# Substitutions in a minibinder against 2-ODD-C23.2

The target is homoarginine-6-hydroxylase 2-ODD-C23.2 from Arabidopsis thaliana.

Target sequence: MVIYHRKVVFTYVRAKRFYHFLNIEMVTDFKSLLPVIDISPLLAKCDDFDMAEDAGVVEVVGKLDRACRDVGFFYVIGHGISDDLINKVKEMTHQFFELPYEEKLKIKITPTAGYRGYQRIGVNFTSGKQDMHEAIDCYREFKQGKHGDIGKVLEGPNQWPGNPQEYKDLMEKYIKLCTDLSRNILRGISLALGGSPYEFEGKMLRDPFWVMRIIGYPGVNQENVIGCGAHTDYGLLTLINQDDDKTALQVKNVDGDWIPAIPIPGSFICNIGDMLTILSNGVYQSTLHKVINNSPKYRVCVAFFYETNFEAEVEPLDIFKEKHPRKETSQVAKRVVYGQHLINKVLTTFANLVENS

Starting binder sequence: SEELIKQAEWLLLEVKYLIFEARMLMEQGDLEEARRLLQEATELINKAQEIVDRALKLNPDSEEAKYLLEEVKKLIDRLEQLLEEIKN

Folding the sequences together gives this model.
């Protein structure tokens, strides 16, 4: 039996690229090395207690496992969220960012607003480098006092734009759908790791916190403008809804190469975060990614971050320690308190905003 | 009533987890442990039923509580089926 490995796959891609050099349209098809996963079979069965045995689910689970072991990024199609809603989220976000600066400042981020709200272009830094974007920060709302003194800094409602008028209702609907979609994808990922569907819905994970960053990247006439510096995401899973017509997101693959995440209309880009790395006992690794802007056009990205419970003390899950034992030299054994880390990041980010204003 | 809905949702999730583990044990031939998990799941589903009934009493028009009541009924039927399978 012939053993196939990644060199065979890359040789095929290079040969196909040479063939497409004779036809320029086909060359662009080779630039996306990220998997495209139709999760509709998973979604059709994700509420069934027999889902693990469904042939369609098994096939999707296999694709999720390969994607998460490899690059940690993939496109999601067949997700059941309408193109109309996905596009309206971006269209209304464009409308808000096109408003005069003084109008956007009406919802500016402040401590009294729970560190929720608008941030102007140029005040965010990643690893000491300026990020050329503007944003609205939103967090899950919770009752006063629920998360003690630590959570007090994030108490209060999100500051939604009043213009466009429908923005809040649209985004709250979108957040509910993204929360449900993320949970269902995580059921597939749980099966991929060899657990039950519900391993990411245990006591410290079943009431997830969420973060949303609504990001606008101004057009540039220069090459290689940093829109967002290289980082990994902190939570479990990220769903990215971005403009279709410009490639700016780059992802670091297992070979150390930066590859472009070319937008696919109607899809989400989905990636795993640091908490999933810890929970999976290091089987799945969160992935460095960045935004490099080379386009004169304004570009919107709405990033939804599915997290743990606010109070979660995150450590490798016992079932995954048993199924995927690590060598003692692994760096994944670290125990993390999610809410404390989030608050520390929020306070540090805000202090930098004030200093650079 | 929103708190009752969330409590019921979490109990139903725990029931589904116990059913999954019990089915794995049944496939491995460990019927005594599978029965124990199914009996625990039965206790939890009965508690979830009570909570859903309270939520419906407070808000009879709650679509969420009505949905959860249907889920409770499905899980009770499934638990009865699995417990009968163990007898065979």
């Amino acid at each position: 039996m012939v053993i196939y490995h990644r060199k065979v796959v890359f040789t095929y891609v290079r040969a196909k690229r040479f063939y497409h050099f004779l036809n320029i349209e086909m060359v662009t098809d080779f630039k996306s090395l990220l998997p495209v996963i139709d999760i509709s079979p998973l979604l059709a069965k994700c509420d069934d207690f027999d889902m693990a045995e469904d042939a369609g689910v098994v096939e999707v689970v296999g694709k999720l496992d390969r994607a998460c072991r490899d690059v940690g990024f993939f496109y999601v199609i067949g997700h059941g969220i309408s193109d109309d809603l996905i596009n309206k989220v971006k269209e209304m976000t464009h409308q808000f960012f096109e408003l005069p600066y003084e109008e956007k400042l009406k919802i500016k981020i402040t401590p009294t607003a729970g560190y929720r709200g608008y941030q102007r272009i140029g005040v965010n830094f990643t690893s000491g480098k300026q990020d050329m974007h503007e944003a609205i920060d939103c967090y899950r709302e919770f009752k006063q006092g629920k998360h003690g003194d630590i959570g007090k800094v994030l108490e209060g409602p999100n500051q939604w734009p009043g213009n466009p008028q429908e923005y809040k209702d649209l985004m709250e609907k979108y957040i509910k759908l993204c929360t449900d979609l993320s949970r269902n994808i995580l059921r597939g990922i749980s099966l991929a790791l060899g657990g039950s569907p519900y391993e990411f819905e245990g006591k410290m994970l079943r009431d997830p916190f969420w973060v949303m960053r609504i990001i606008g990247y101004p057009g540039v006439n220069q090459e290689n403008v940093i829109g967002c510096g290289a980082h990994t995401d902190y939570g479990l899973l990220t769903l990215i809804n971005q403009d279709d017509d410009k490639t700016a997101l780059q992802v670091k693959n297992v070979d150390g190469d930066w590859i472009p995440a070319i937008p696919i209309p109607g899809s989400f880009i989905c990636n795993i975060g640091d908490m999933l790395t810890i929970l999976s006992n290091g089987v799945y690794q969160s992935t460095l990614h960045k935004v490099i802007n080379n386009s004169p056009k304004y570009r919107v990205c709405v990033a939804f971050f599915y997290e743990t419970n606010f109070e979660a003390e995150v450590e490798p899950l016992d079932i995954f320690k048993e199924k995927h034992p690590r060598k003692e030299t692994s760096q994944v054994a670290k125990r993390v308190v999610y809410g404390q880390h989030l608050i520390n990041k929020v306070l540090t980010t805000f202090a930098n905003l004030v200093e650079n204003s | 009533s929103e708190e009752l809905i969330k409590q019921a949702e979490w109990l139903l999730l725990e029931v589904k987890y116990l059913i999954f583990e019990a089915r794995m044990l049944m496939e491995q031939g460990d019927l005594e442990e599978a029965r124990r998990l199914l009996q625990e799941a039965t206790e939890l589903i009965n508690k979830a039923q009570e909570i859903v009934d309270r939520a419906l009493k407070l808000n009879p028009d709650s679509e969420e509580a009505k949905y959860l009541l249907e889920e409770v009924k499905k899980l009770i039927d499934r638990l009865e089926q699995l417990l009968e399978e163990i007898k065979n």

Every structure and binding effect described here comes from computation, not measurement.

## Positions along binder helices 1 and 3

The first mutant carries arginine in place of both Tyr67 and Lys74 of the binder, and predicted binding is essentially unchanged. Neither helix 3 position holds a steady contact with the target before or after. The starting design remains the current lead.

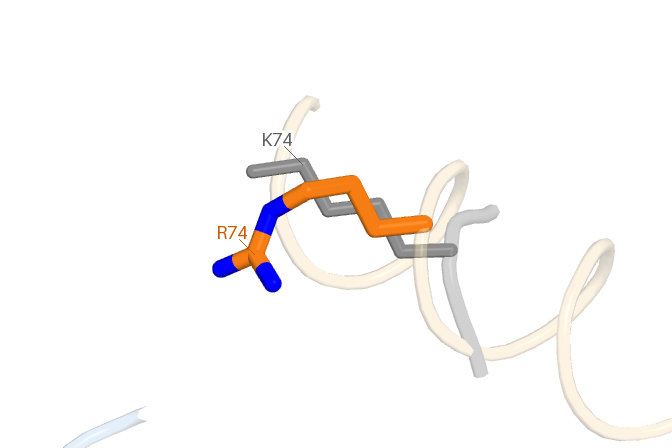
Arginine (orange) in place of Lys74 (gray), with no target residue, blue in other close-ups, near enough to draw. These views use one predicted model apiece and draw its polar contacts as dashes; a bond that most other predictions lack is treated as absent in the text.

With tryptophan in place of Glu9 and arginine in place of Tyr67, predicted affinity is lower. Glu9 has no lasting partner, and Trp9 only grazes target Arg183 and Arg187, while binder Lys6 now sits near the like-charged target Lys146. Removing an acid near these basic residues may cost more than the ring returns.

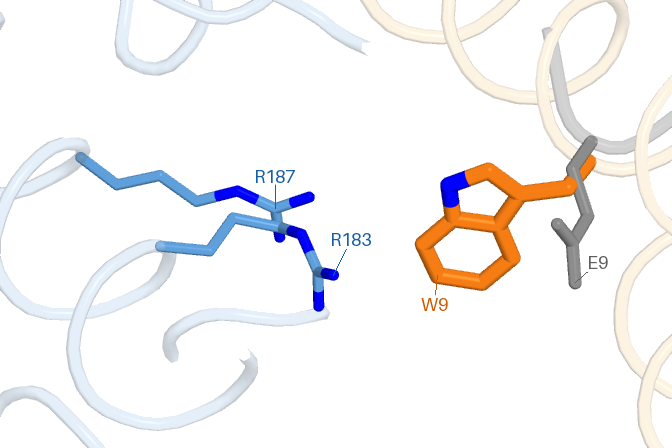
Tryptophan in place of Glu9, with target Arg183 and Arg187.

Phenylalanine in place of Ile19, again with arginine in place of Tyr67, leaves predicted binding about the same. The aromatic ring, like the isoleucine, finds no steady partner on the target, and neither does Arg67.

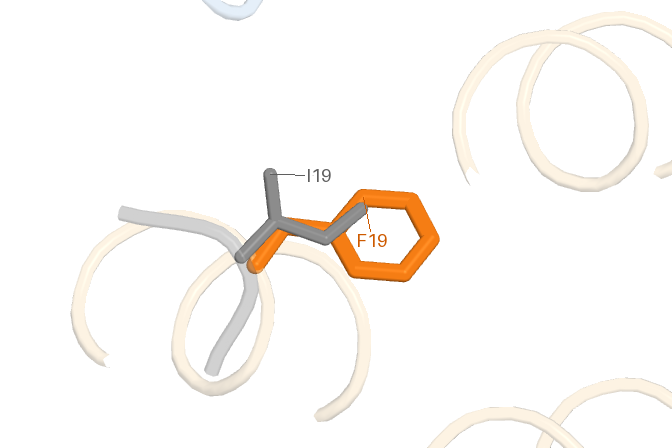
Phenylalanine in place of Ile19, with no target residue close enough to show.

## Binder helix 1 and the target loop around Ser196

Tyrosine in place of Phe20, combined with arginine in place of Tyr67, is computed to be favorable. Either ring rests against target Ser196 and Pro197, Arg67 stays out of contact, and binder Lys16 comes near the like-charged target Arg187. These contacts do not explain the gain. Arg67 brings no evident benefit in the earlier mutants, which points tentatively to Tyr20, but neither is tested alone. Both pass into the current lead.

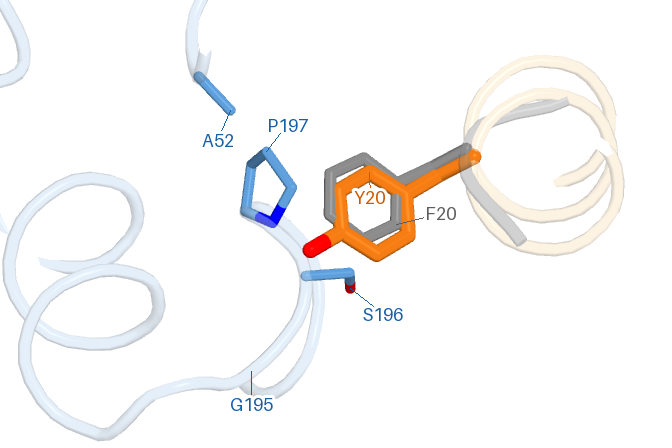
Tyrosine in place of Phe20, with target Ala52, Gly195, Ser196 and Pro197.

Predicted binding is reduced with aspartate in place of Glu9 and phenylalanine in place of Tyr20. Neither acid engages the target steadily, and the ring keeps its place on target Ser196 and Pro197, so the contacts offer no clear cause.

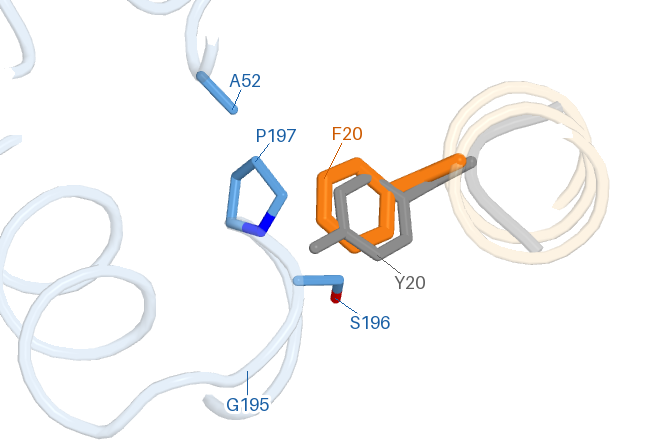
Phenylalanine in place of Tyr20, beside target Ala52, Gly195, Ser196 and Pro197.

The next mutant has histidine in place of Trp10, isoleucine in place of Lys16 and tryptophan in place of Arg23, and its predicted affinity is much lower. In the current lead, Trp10 lies against target Arg206 and Asp207, Lys16 leans on target Tyr198, and Arg23 forms a salt bridge with target Glu53. The mutant cannot be placed reliably on the target. Disturbing these anchors together is a plausible cause, though their separate shares are unknown.

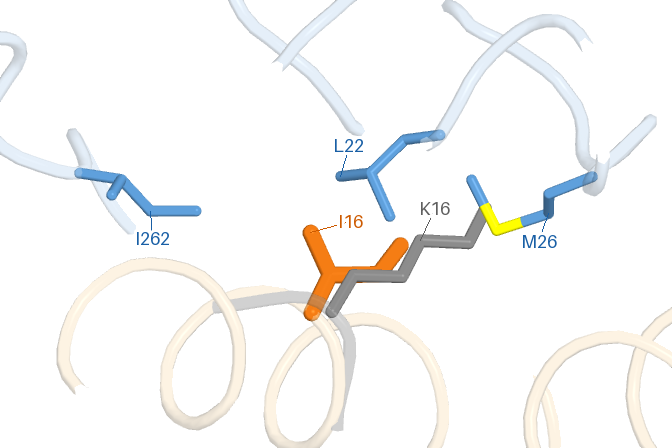
Isoleucine in place of Lys16, with the old binder overlaid on the new pose and target Leu22, Met26 and Ile262 drawn.

Phenylalanine in place of Tyr20 with lysine in place of Arg23 is computed to be unfavorable. Lys23 preserves the salt bridge to target Glu53, and Phe20 touches target Gly195 as well as Ser196 and Pro197. Elsewhere, binder Trp10 loses target Asp207, and binder Leu13 loses target Glu201 and Arg206, suggesting that the earlier part of helix 1 sits less snugly.

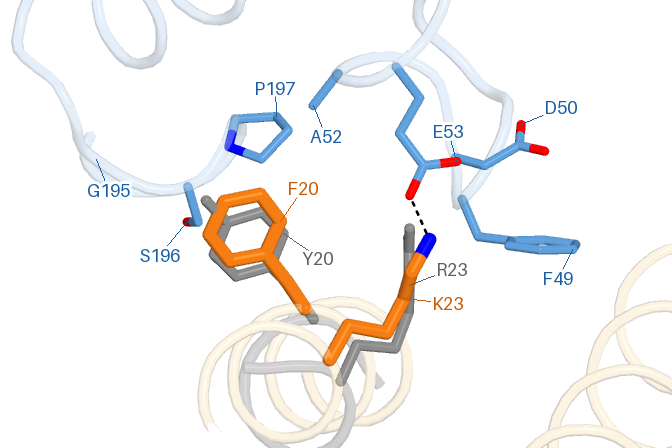
Phenylalanine in place of Tyr20 and lysine in place of Arg23, with target Phe49, Asp50, Glu53, Ser196 and Pro197.

With glutamate in place of Lys6 and phenylalanine in place of Tyr20, predicted binding is sharply reduced. Lys6 makes only a glancing contact with target Asp207 in the current lead, and the mutant yields no trustworthy binding geometry. Repulsion between Glu6 and that aspartate could contribute, but this is an inference from charge alone.

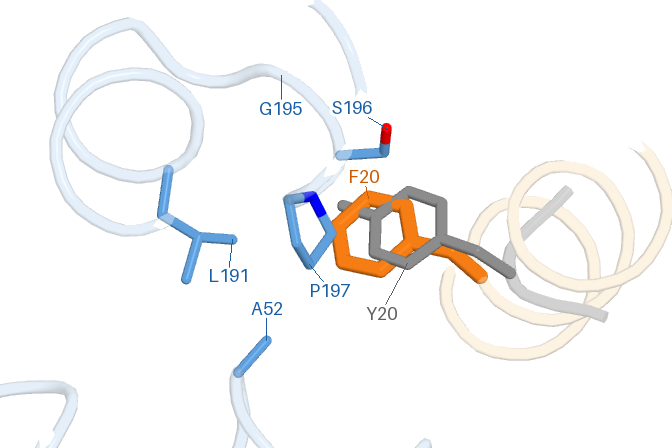
Phenylalanine in place of Tyr20, among target Ala52, Leu191, Gly195, Ser196 and Pro197.

## The surfaces facing target Phe49 and Glu199

Predicted affinity is lower with phenylalanine in place of both Tyr20 and Leu75. Phe20 retains target Ser196 and Pro197, and Phe75 meets target Phe49 as the leucine does. Like charges now approach each other: binder Lys6 and target Lys146, and binder Glu71 and target Asp47. The larger residue at position 75 may shift the fit without gaining another partner.

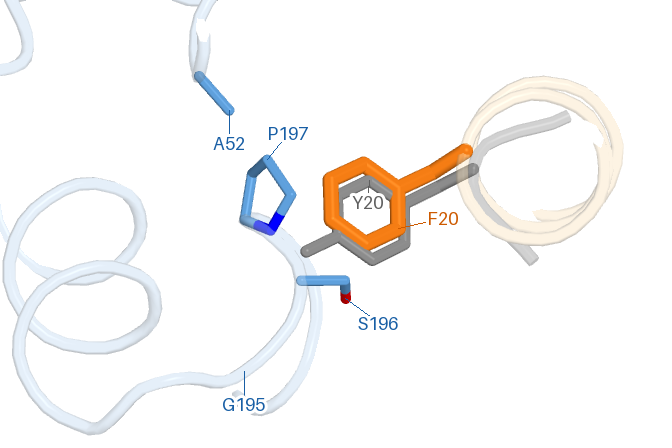
Phenylalanine in place of Tyr20, near target Ala52, Gly195, Ser196 and Pro197.

A broader mutant puts leucine in place of Ile19, phenylalanine in place of Tyr20, tyrosine in place of Glu21, leucine in place of Lys74 and alanine in place of Leu75. Predicted binding is greatly improved. Whereas Glu21 sits close to another acid, target Glu199, Tyr21 hydrogen bonds to that residue and to the backbone of target Ser196, and lies against both. Binder Tyr17 loses its own contact with that serine, while Phe20 keeps the contacts of Tyr20.

Leu19 newly reaches target Phe49, Ala75 still contacts that ring, and position 74 only brushes it before and after. Exchanging a repulsion for hydrogen bonds at position 21 is an attractive explanation, although no mutant isolates it. All five substitutions enter the current lead.

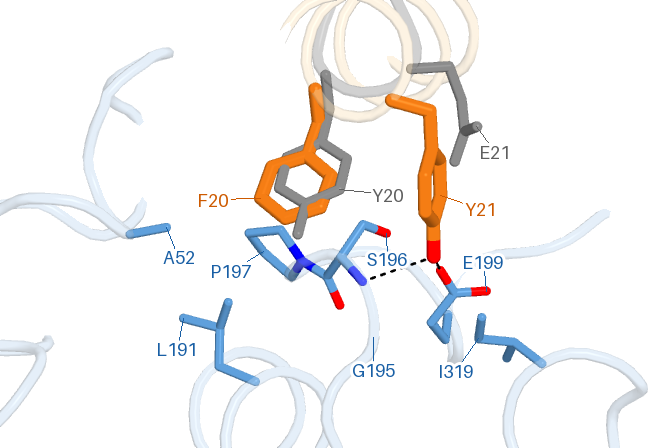
Phenylalanine in place of Tyr20 and tyrosine in place of Glu21, with target residues including Ser196, Pro197, Glu199 and Ile319.

## Binder helix 1 from the target Arg206 patch onward

Aspartate in place of Trp10 together with glutamine in place of Leu13 is computed to be strongly unfavorable. Asp10 stays against target Arg206 and forms a salt bridge with it, but lacks the tryptophan's contact with target Asp207. Gln13 hydrogen bonds to target Glu201 and touches target Arg206, but gives up target Tyr198. The new polar pairs apparently cannot replace broad nonpolar contact, perhaps because they must compete with water.

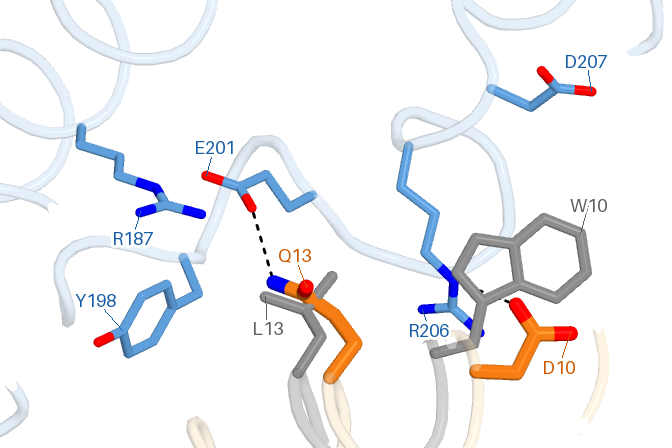
Glutamine in place of Leu13 and aspartate in place of Trp10, with target Arg187, Tyr198, Glu201, Arg206 and Asp207.

Predicted affinity is about level with aspartate in place of Glu9, isoleucine in place of Leu19 and lysine in place of Leu74. Position 9 remains unpartnered, Ile19 keeps target Phe49, and Lys74 skims it as the leucine does. Binder Tyr17 gains target Tyr198, and binder Lys6 pairs with target Asp207 while nearing target Lys146, effects that may partly cancel. The current lead is retained.

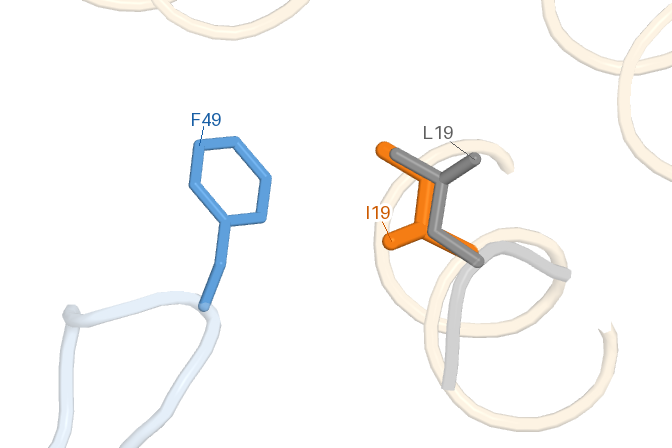
Isoleucine in place of Leu19, with target Phe49.

With isoleucine in place of both Leu13 and Leu19, predicted affinity is higher. Their target partners stay the same: Tyr198 and Glu201 for position 13, and Phe49 for position 19. Elsewhere, binder Tyr17 meets target Tyr198, binder Arg23 and Arg78 form salt bridges with target Asp50, and binder Lys16 is no longer close to target Arg187. Branching nearer the backbone may seat the helix better. Since Ile19 also occurs in the preceding neutral mutant, Ile13 may matter more, but it is not tested alone. This mutant becomes the current lead.

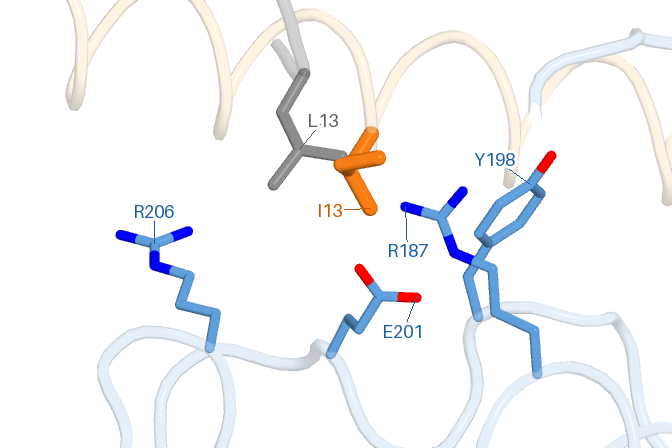
Isoleucine in place of Leu13, with target Arg187, Tyr198, Glu201 and Arg206.

Alanine in place of Leu25 leaves predicted binding effectively unchanged. Neither side chain contacts the target consistently, and the substitution is not carried forward.

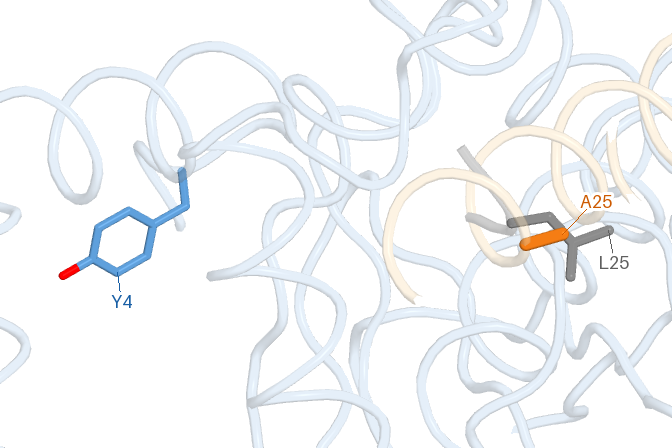
Alanine in place of Leu25, with target Tyr4.

## The whole interface

The best design is the mutant with isoleucine in place of Leu13 and Leu19. Its modelled interface is confident, and its predicted binding is greatly improved over the start, from which it differs by Ile13, Tyr21, Arg67, Leu74 and Ala75.

Final binder sequence: SEELIKQAEWLLIEVKYLIFYARMLMEQGDLEEARRLLQEATELINKAQEIVDRALKLNPDSEEAKRLLEEVKLAIDRLEQLLEEIKN

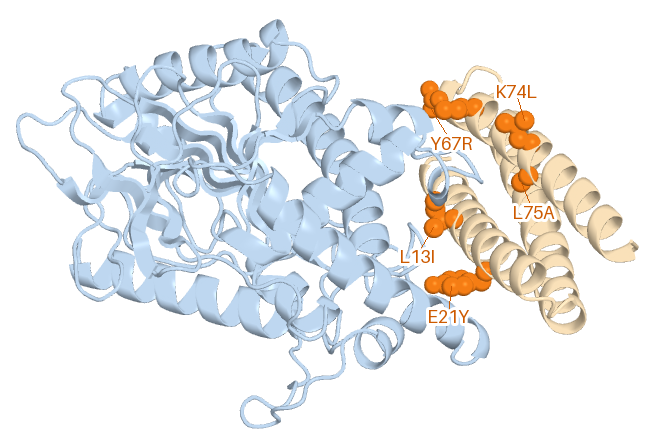
The final complex, with the target pale blue, the binder pale orange and side chains that differ from the start as orange spheres.

The predictions favor a helix 1 that lays aromatic and aliphatic side chains across the target's loops: Trp10 on target Arg206 and Asp207, Ile13 on target Tyr198 and Glu201, and Lys16 and Tyr17 also on target Tyr198. Position 20 suits an aromatic ring over target Ser196 and Pro197, with both tyrosine and phenylalanine appearing in improved designs. At position 21, the favored designs offer target Glu199 a neutral hydrogen bond donor, tyrosine.

Around target Phe49, the preferred arrangement has an aliphatic residue at binder position 19 and a small one at 75. Basic residues complete the interface, with Lys6 at target Asp207, Arg23 at target Asp50 and Glu53, and Arg78 at target Asp50. The predictions disfavor mutants with an acid at position 6, polar replacements at 10 and 13, a bulky ring at 9 or 75, or loss of Arg23, although each of these is seen only alongside other substitutions.